The target is the Activator of Hsp90 ATPase homologue 1/2-like C-terminal domain-containing protein from Pilimelia.

Target sequence: MTPYGTGPAPAPLLHTVTVARPPDVTFALFTGGFGRWWPLSTHSVGGPRAVAVRLGDSVGGQVVEAVADGPPVLWGTVTVWDPPYRVAFSWHPGTPEPEATYVEVTFTRVDAATEVTLRHAGWANRPDGPAARERYARDWPLVLDHFTRACAAADARQ

Starting nanobody, numbered sequentially along the chain: QVQLVESGGGLVQAGGSLRLSCAASGRTSSIYAVGWFRQAQGKEREFVATILLSDGSTYYTNSVKGRFTISRDDATNTVYLQMNSLKPEDTAIYYCAASVVSFFGPPAYPNQYHYWGQGTQVTVSS

Folding the sequences together gives this model.
Amino acid sequence: MTPYGTGPAPAPLLHTVTVARPPDVTFALFTGGFGRWWPLSTHSVGGPRAVAVRLGDSVGGQVVEAVADGPPVLWGTVTVWDPPYRVAFSWHPGTPEPEATYVEVTFTRVDAATEVTLRHAGWANRPDGPAARERYARDWPLVLDHFTRACAAADARQ
Amino acid sequence: QVQLVESGGGLVQAGGSLRLSCAASGRTSSIYAVGWFRQAQGKEREFVATILLSDGSTYYTNSVKGRFTISRDDATNTVYLQMNSLKPEDTAIYYCAASVVSFFGPPAYPNQYHYWGQGTQVTVSS
Repeated sequence: MTPYGTGPAPAPLLHTVTVARPPDVTFALFTGGFGRWWPLSTHSVGGPRAVAVRLGDSVGGQVVEAVADGPPVLWGTVTVWDPPYRVAFSWHPGTPEPEATYVEVTFTRVDAATEVTLRHAGWANRPDGPAARERYARDWPLVLDHFTRACAAADARQ
Repeated sequence: QVQLVESGGGLVQAGGSLRLSCAASGRTSSIYAVGWFRQAQGKEREFVATILLSDGSTYYTNSVKGRFTISRDDATNTVYLQMNSLKPEDTAIYYCAASVVSFFGPPAYPNQYHYWGQGTQVTVSS
């Protein structure tokens, strides 16, 4: 199924946060720590059945949700793995893989801190691209707030 | 922890109208979206309409746009599907479904819903 309009594709989303950590620590928290900070109870395919999520650590690695009493749910596949500067992955949680969008996250040093920029593009691949973009525009700041809190908390105990 | 009960199905002549109701109980404060799906005999369950409870946004499959309207009454925790200009092709079992997480996209796929009603039959005669 690929219903199309002929209008221009919706523009990428951009979200930026700054964390008081160097890029290598920030990258590791984003990626290796993905399952610890991602708000699985509110942002998952399995909802009450979602148990864990992880982000693979190489090109071809999976972004995958473990679900109680069912097969894992693939959210996407890593397309760029360039620590500590950049990670990118395809993105189709709860939707067919051919409708995937694309997420790229960059980690840029700013003095003793890291500017983390998330770019979410490829909305023309989805039949509902404009509506999906608007929901993600609302949701990415909420999701990234969990990430920034995890970055702050890690210093207090590590 | 969420229970959904559909009502309002029945037999109607082509061109007629029906209103389906979906009454929610249990942890209703956790509901993000309520949707309607339908399944005709011998066919796969298909998306009809969804309403997001956070902001009232609505989504419809193309074949029902302009004929069906989804709405809600927060005081009674009930979601309605007003079906006008009914056609024999609308004959199906209609299911109410609830999602308790934010959708990553429009909720056209049943695997994005976590609680389901038992269904109500709608039959449209010519």

Every structure here, and every gain, loss or tie, is computed rather than measured.

Problem: After Q112->R in the nanobody's CDR3, how well does it bind?

Solution: Probably less well than the starting design. Binder Q112 only grazes target G94, and with a longer, positively charged arginine there, the complex cannot be modelled with confidence. So faint a contact does little to explain the loss. We keep the glutamine.

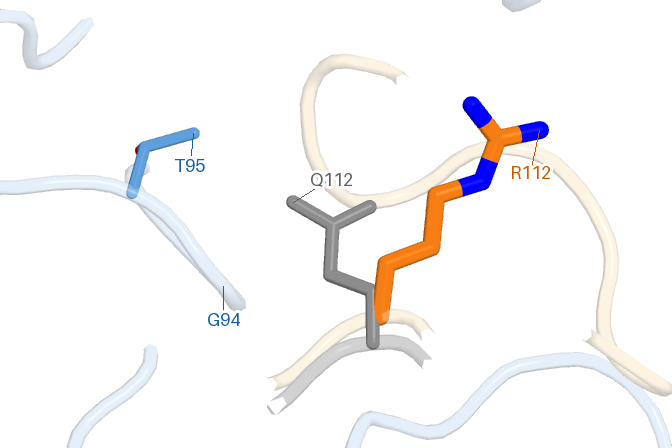
Q112->R near target G94 and T95, with the old side chain in gray, the new one in orange and target residues in blue. Dashes in these pictures mark polar contacts in a single prediction; some don't hold up in repeat predictions, and the text doesn't count them.

Problem: Is Y59->E, in CDR2, deleterious to binding?

Solution: No, it is predicted to be advantageous. The tyrosine hydrogen-bonds to R135 on a target helix, whereas the glutamate just brushes it, and binder G105 also loses its backbone bond to that arginine. The contacts don't explain the gain, though a negative charge near R135 may help. Y59->E joins the working design.

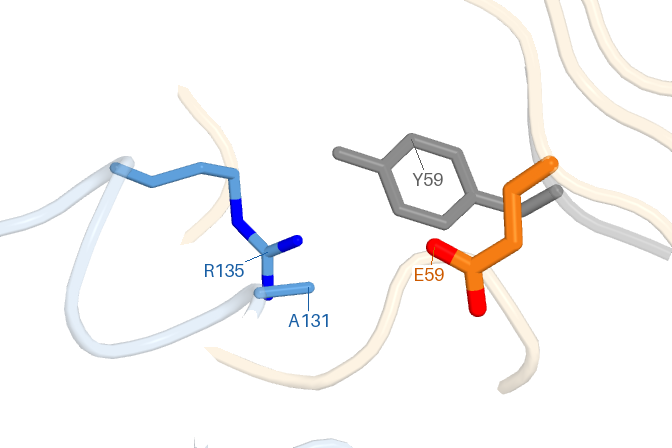
Y59->E with target A131 and R135.

Problem: Which way does N111->D, in CDR3, shift affinity for the target?

Solution: Sharply downward, by prediction. The asparagine hydrogen-bonds to the backbone of target G94, and the aspartate variant has no reliable modelled placement. An amide can donate a hydrogen bond and a carboxylate cannot, which may be the difference. N111 stays.

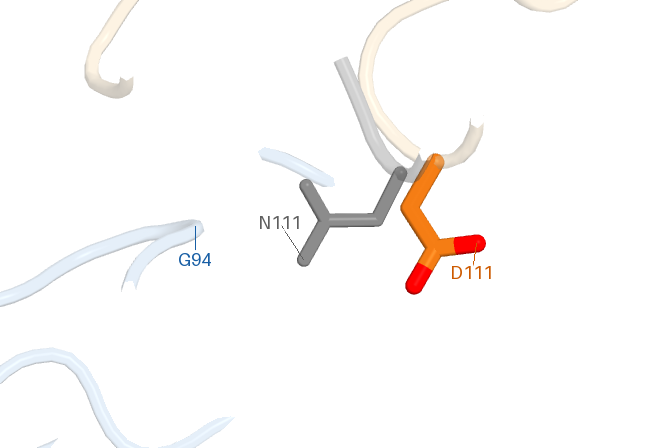
N111->D beside target G94.

Problem: How well does the working design bind after Y115->V, in CDR3?

Solution: Probably less well than before. The tyrosine rests against P48 in a target loop, while valine makes no lasting contact. Aromatic rings pair well with proline, and valine is likely too short to reach. A new salt bridge from binder E59 to target R135 does not compensate, so Y115 remains.

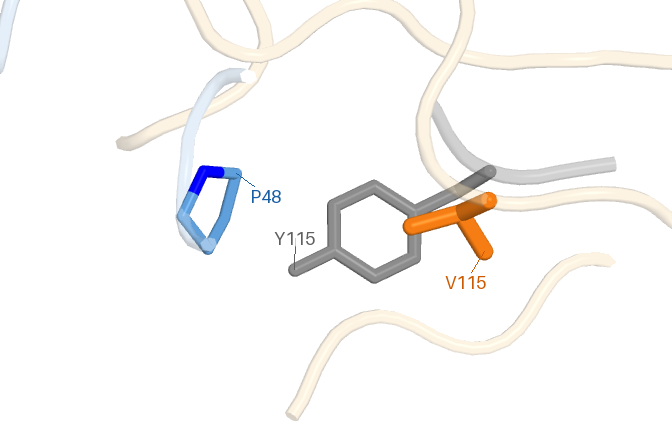
Y115->V beside target P48.

Problem: Is E59->L, in CDR2, harmful to binding?

Solution: Yes, the prediction is unfavorable. The light touch on target R135 gives way to one on D128, and the nanobody shifts. Binder F103 picks up target H43 and W75, and binder F104 reaches W140. The movement complicates the reading, but glutamate beating both tyrosine and leucine fits a preference for negative charge. We keep E59.

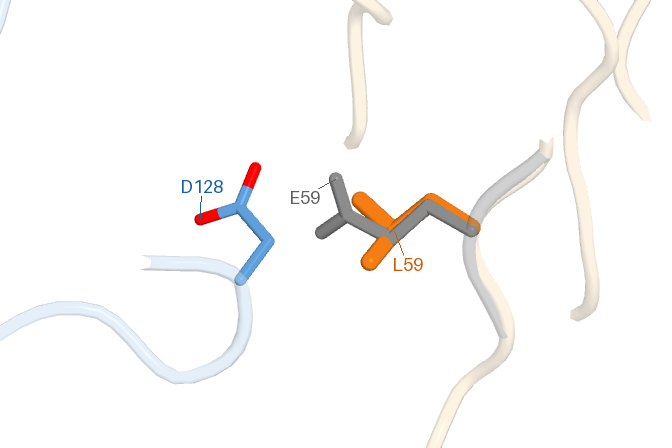
E59->L near target D128, with the old binder laid onto the new pose.

Problem: In which direction does Y32->A, in CDR1, move affinity?

Solution: Downward, and the predicted drop is large. Y32 makes only glancing contact with target R135, yet the alanine variant cannot be placed with confidence. The ring may support the nanobody's own loops, something target contacts would not reveal. The mutation is dropped.

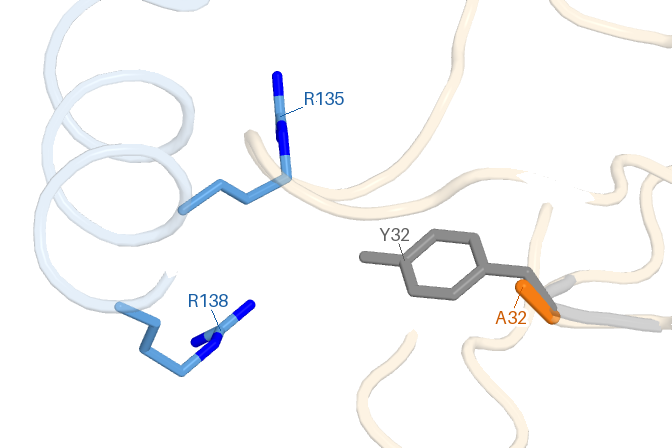
Y32->A near target R135 and R138, with the variant laid onto the earlier design's pose.

Problem: After S102->Q, in CDR3, how well does the nanobody bind?

Solution: Probably less well. The serine forms a backbone-to-backbone hydrogen bond with target T42 and nestles against H43. Glutamine gives up both for a bond to target D139, and binder Q112 loses a bond to the target G94 backbone. Despite new packing by binder F103, F104 and N111, the longer side chain seems a poor fit. S102 stays.

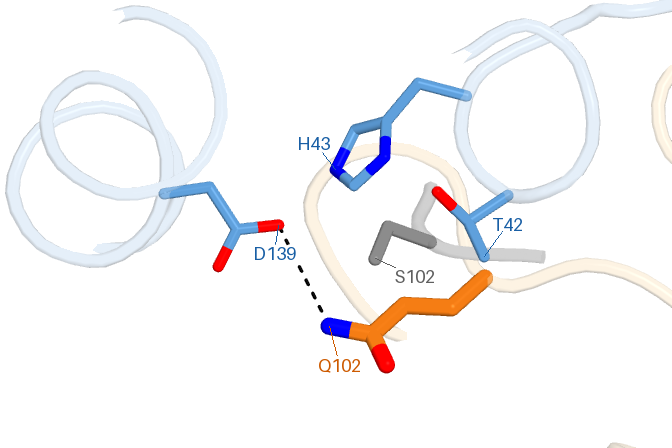
S102->Q with target T42, H43 and D139.

Problem: Is F104->Y, in CDR3, deleterious to binding?

Solution: Yes, severely so in the prediction. The phenylalanine sits among target W38, H43, S44, W75 and P93. Tyrosine loses all of that packing, retaining only a backbone hydrogen bond to target R126. This largely aromatic pocket apparently has no room or partner for an added hydroxyl. We keep F104.

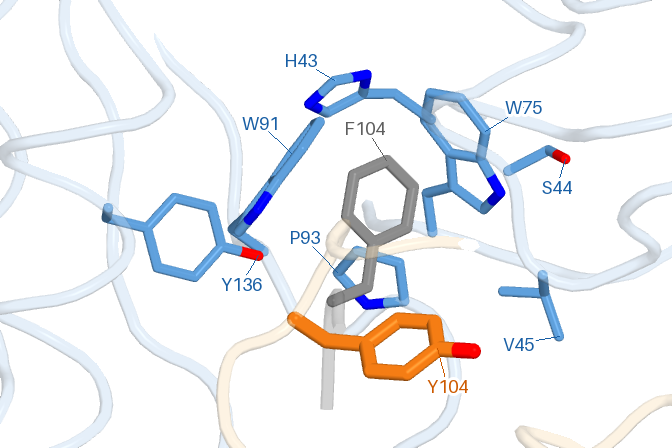
F104->Y with target H43, S44, V45, W75, W91, P93 and Y136.

Problem: Which way does V101->T, in CDR3, shift affinity?

Solution: Upward, with a large predicted gain. Valine lies against target T42 and G47. Threonine keeps the T42 contact and adds a hydrogen bond to the target S44 backbone, plausibly because it offers a hydroxyl in nearly the same shape. Elsewhere, binder G105 regains its bond to target R135, and binder Y109 leaves target P96. V101->T enters the working design.

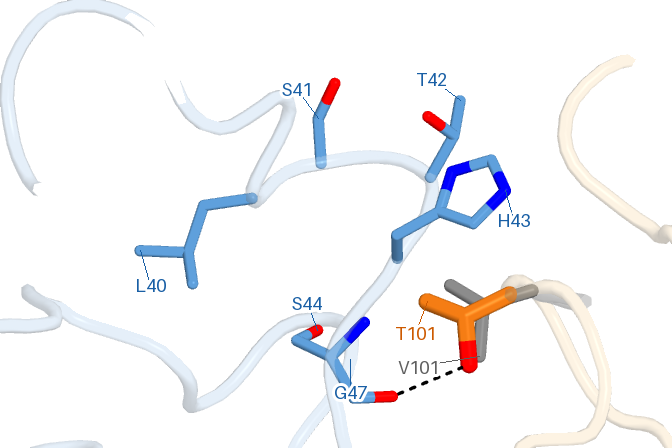
V101->T with target L40 through S44, and G47.

Problem: How well does the nanobody bind after S102->G, in CDR3?

Solution: Probably far less well. Serine here has its backbone bond to target T42 and both touches and hydrogen-bonds to H43. Glycine merely skims target T42 and R135, while binder F103 and Y109 rearrange their contacts. With glutamine also losing, the site seems to need a small polar side chain, and glycine may loosen the loop too. Serine is retained.

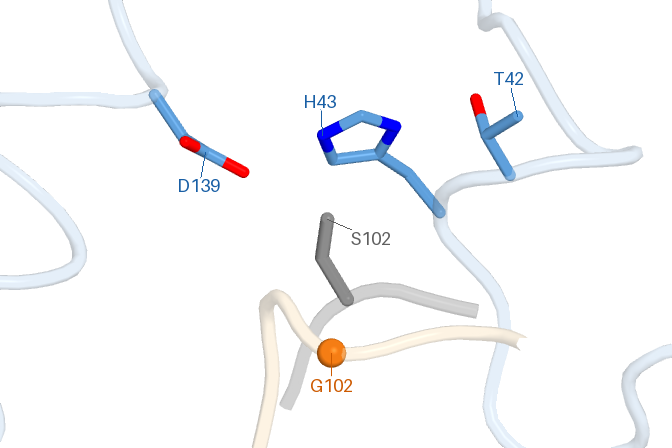
S102->G with target T42, H43 and D139.

Problem: Does P106->G, in CDR3, harm binding?

Solution: No, it is predicted to be neutral. Proline leans on target D128, whereas glycine just grazes R135. The backbone bond to target R126 passes from binder F104 to G105, which loses its bond to R135. Proline's rigidity seems dispensable, but a tie leaves the working design unchanged.

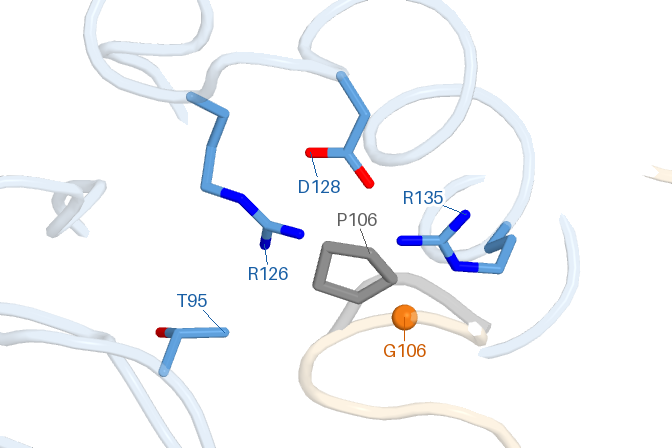
P106->G with target T95, R126, D128 and R135.

Problem: In which direction does P106->S move affinity?

Solution: Neither; affinity is likely about unchanged. Serine replaces the packing against target D128 with light touches on T95, R126, D128 and R135. The R126 bond again passes to binder G105. Binder F104 trades target V45 for W91, and binder S102 loses its bond to target H43. These exchanges appear to cancel, and the mutation is not kept.

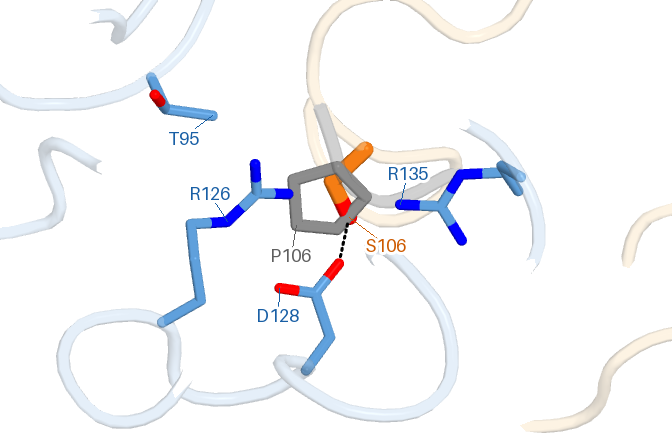
P106->S with target T95, R126, D128 and R135.

Problem: After P106->N, how well does the nanobody bind?

Solution: Probably better than before. Asparagine brushes the same target residues as serine did, plus P127, and the surrounding contacts change in much the same way. One difference is that binder P107 now settles against target R135. That may be the advantage, though the contacts don't settle it. P106->N is carried forward.

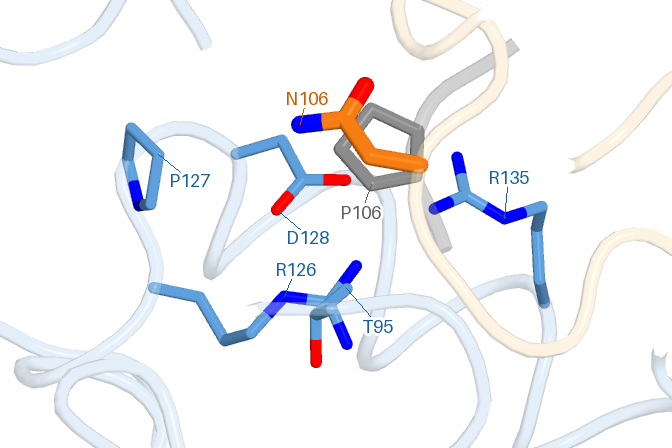
P106->N with target T95, R126, P127, D128 and R135.

Problem: Is Y109->I, in CDR3, deleterious to binding?

Solution: Yes, it is predicted to be. Tyrosine lies against target T95 and E99 and hydrogen-bonds to the latter. Isoleucine keeps only T95, and binder N111 loses its bond to target G94. The ring's reach and its hydroxyl probably both count here, so Y109 stays.

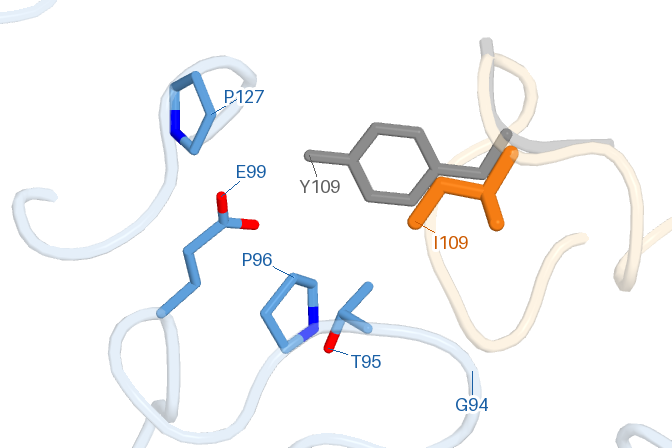
Y109->I with target G94, T95, P96, E99 and P127.

Problem: Which way does N111->D shift affinity in the current working design?

Solution: Downward again in the prediction, though less steeply. Asparagine both touches target G94 and bonds to its backbone, while aspartate holds no consistent contact. Losing in two backgrounds strengthens the inference that this spot needs a hydrogen-bond donor. We keep N111.

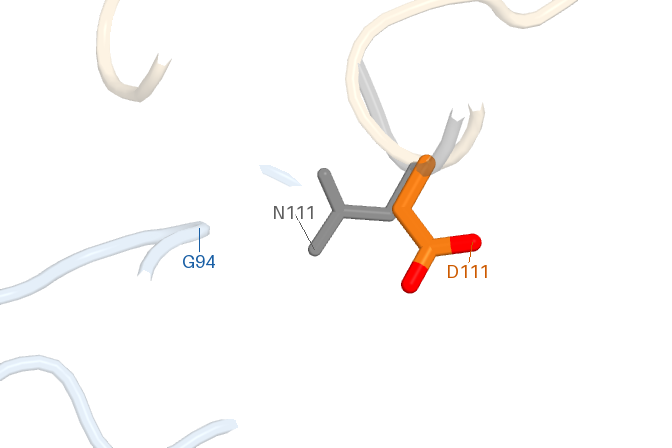
N111->D in the updated design, beside target G94.

Problem: How well does the nanobody bind after Q112->W, in CDR3?

Solution: Probably less well. Neither residue keeps a stable hold on the target. Binder Y32, L52 and T101 gain contacts with target R138, R135 and S44 respectively, but binder F104 loses its backbone bond to target Y136. As with arginine, the cause is unclear, and extra bulk may act indirectly. Q112 remains.

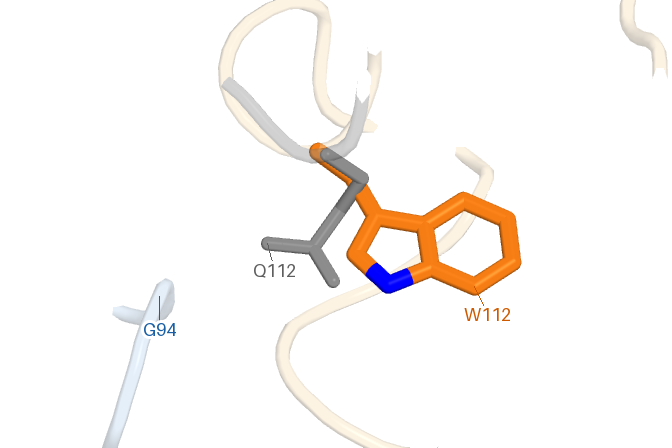
Q112->W near target G94.

Problem: Is F103->M, in CDR3, detrimental to binding?

Solution: No, the predicted effect is neutral. Phenylalanine rests against target R135, while methionine meets the same residue through a backbone hydrogen bond. An aromatic ring seems optional here, but with nothing gained, F103 stays.

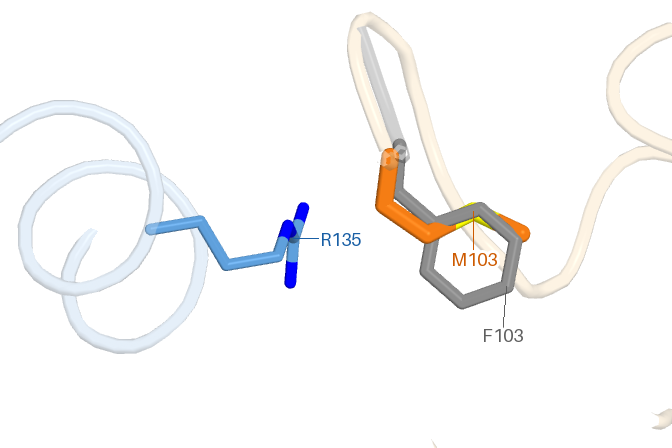
F103->M beside target R135.

Problem: In which direction does T101->Y, in CDR3, move affinity?

Solution: Downward, by a wide predicted margin. Tyrosine spreads over target S41, T42, G47 and P48 and bonds to the G47 backbone, but gives up threonine's bond to S44. Despite gains nearby, binder S102 loses its bond to target D139, F103 leaves R135, and binder H114 loses its bond to the target V45 backbone. The large ring probably displaces its neighbors, so we keep T101.

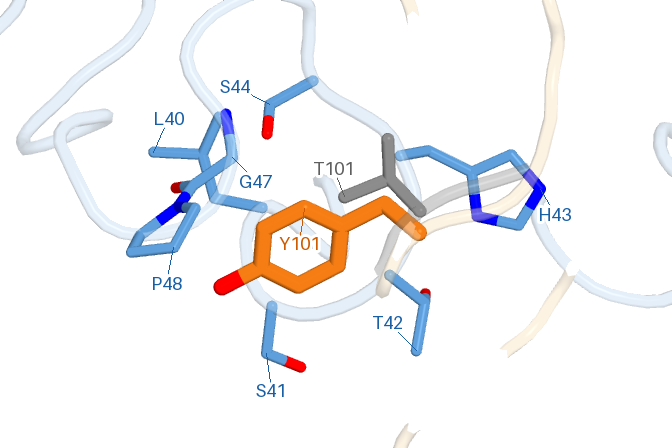
T101->Y with target L40 through S44, G47 and P48.

The best design overall carries Y59->E + V101->T + P106->N. It has a confidently modelled interface and is predicted to bind far better than the starting nanobody.

Final sequence: QVQLVESGGGLVQAGGSLRLSCAASGRTSSIYAVGWFRQAQGKEREFVATILLSDGSTEYTNSVKGRFTISRDDATNTVYLQMNSLKPEDTAIYYCAASVTSFFGNPAYPNQYHYWGQGTQVTVSS

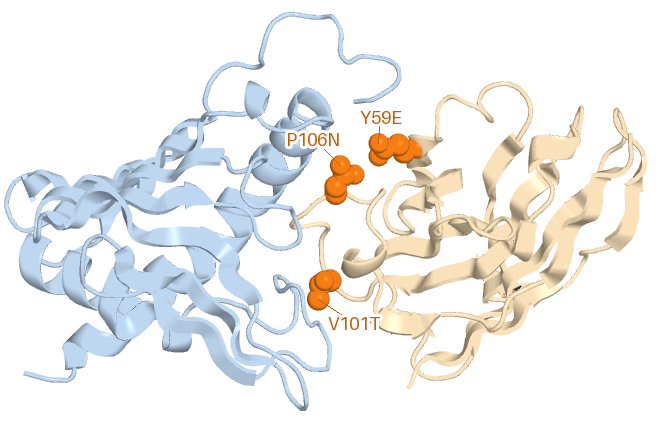
The whole final complex, with the target in pale blue, the binder in pale orange and side chains that differ from the start as orange spheres.

So what does this target want? The predictions favor an interface carried by CDR3, with phenylalanine at binder position 104 in the pocket lined by target W38, H43, S44, W75, W91 and P93. Beside it, they favor small hydroxyl side chains: threonine at 101 to bond with the target S44 backbone, and serine at 102 against target T42, H43 and D139.

Further along, the favored residues are tyrosine at 109 for target T95 and E99, asparagine at 111 for the G94 backbone, and tyrosine at 115 against P48. Binder V100 and H114 also meet P48, and G105 bonds to target R126 and R135, though those three positions were not varied. Position 103 accepts methionine, and 106 tolerates glycine or serine but does best with asparagine. Outside CDR3, glutamate is preferred at 59, near target R135.

The predictions argue against a hydroxyl on the ring at 104, bulk at 101, glycine or glutamine at 102, aspartate at 111, and aliphatic replacements for the tyrosines at 109 and 115. They also favor leaving binder Y32 and Q112 alone, however little those residues seem to touch the target.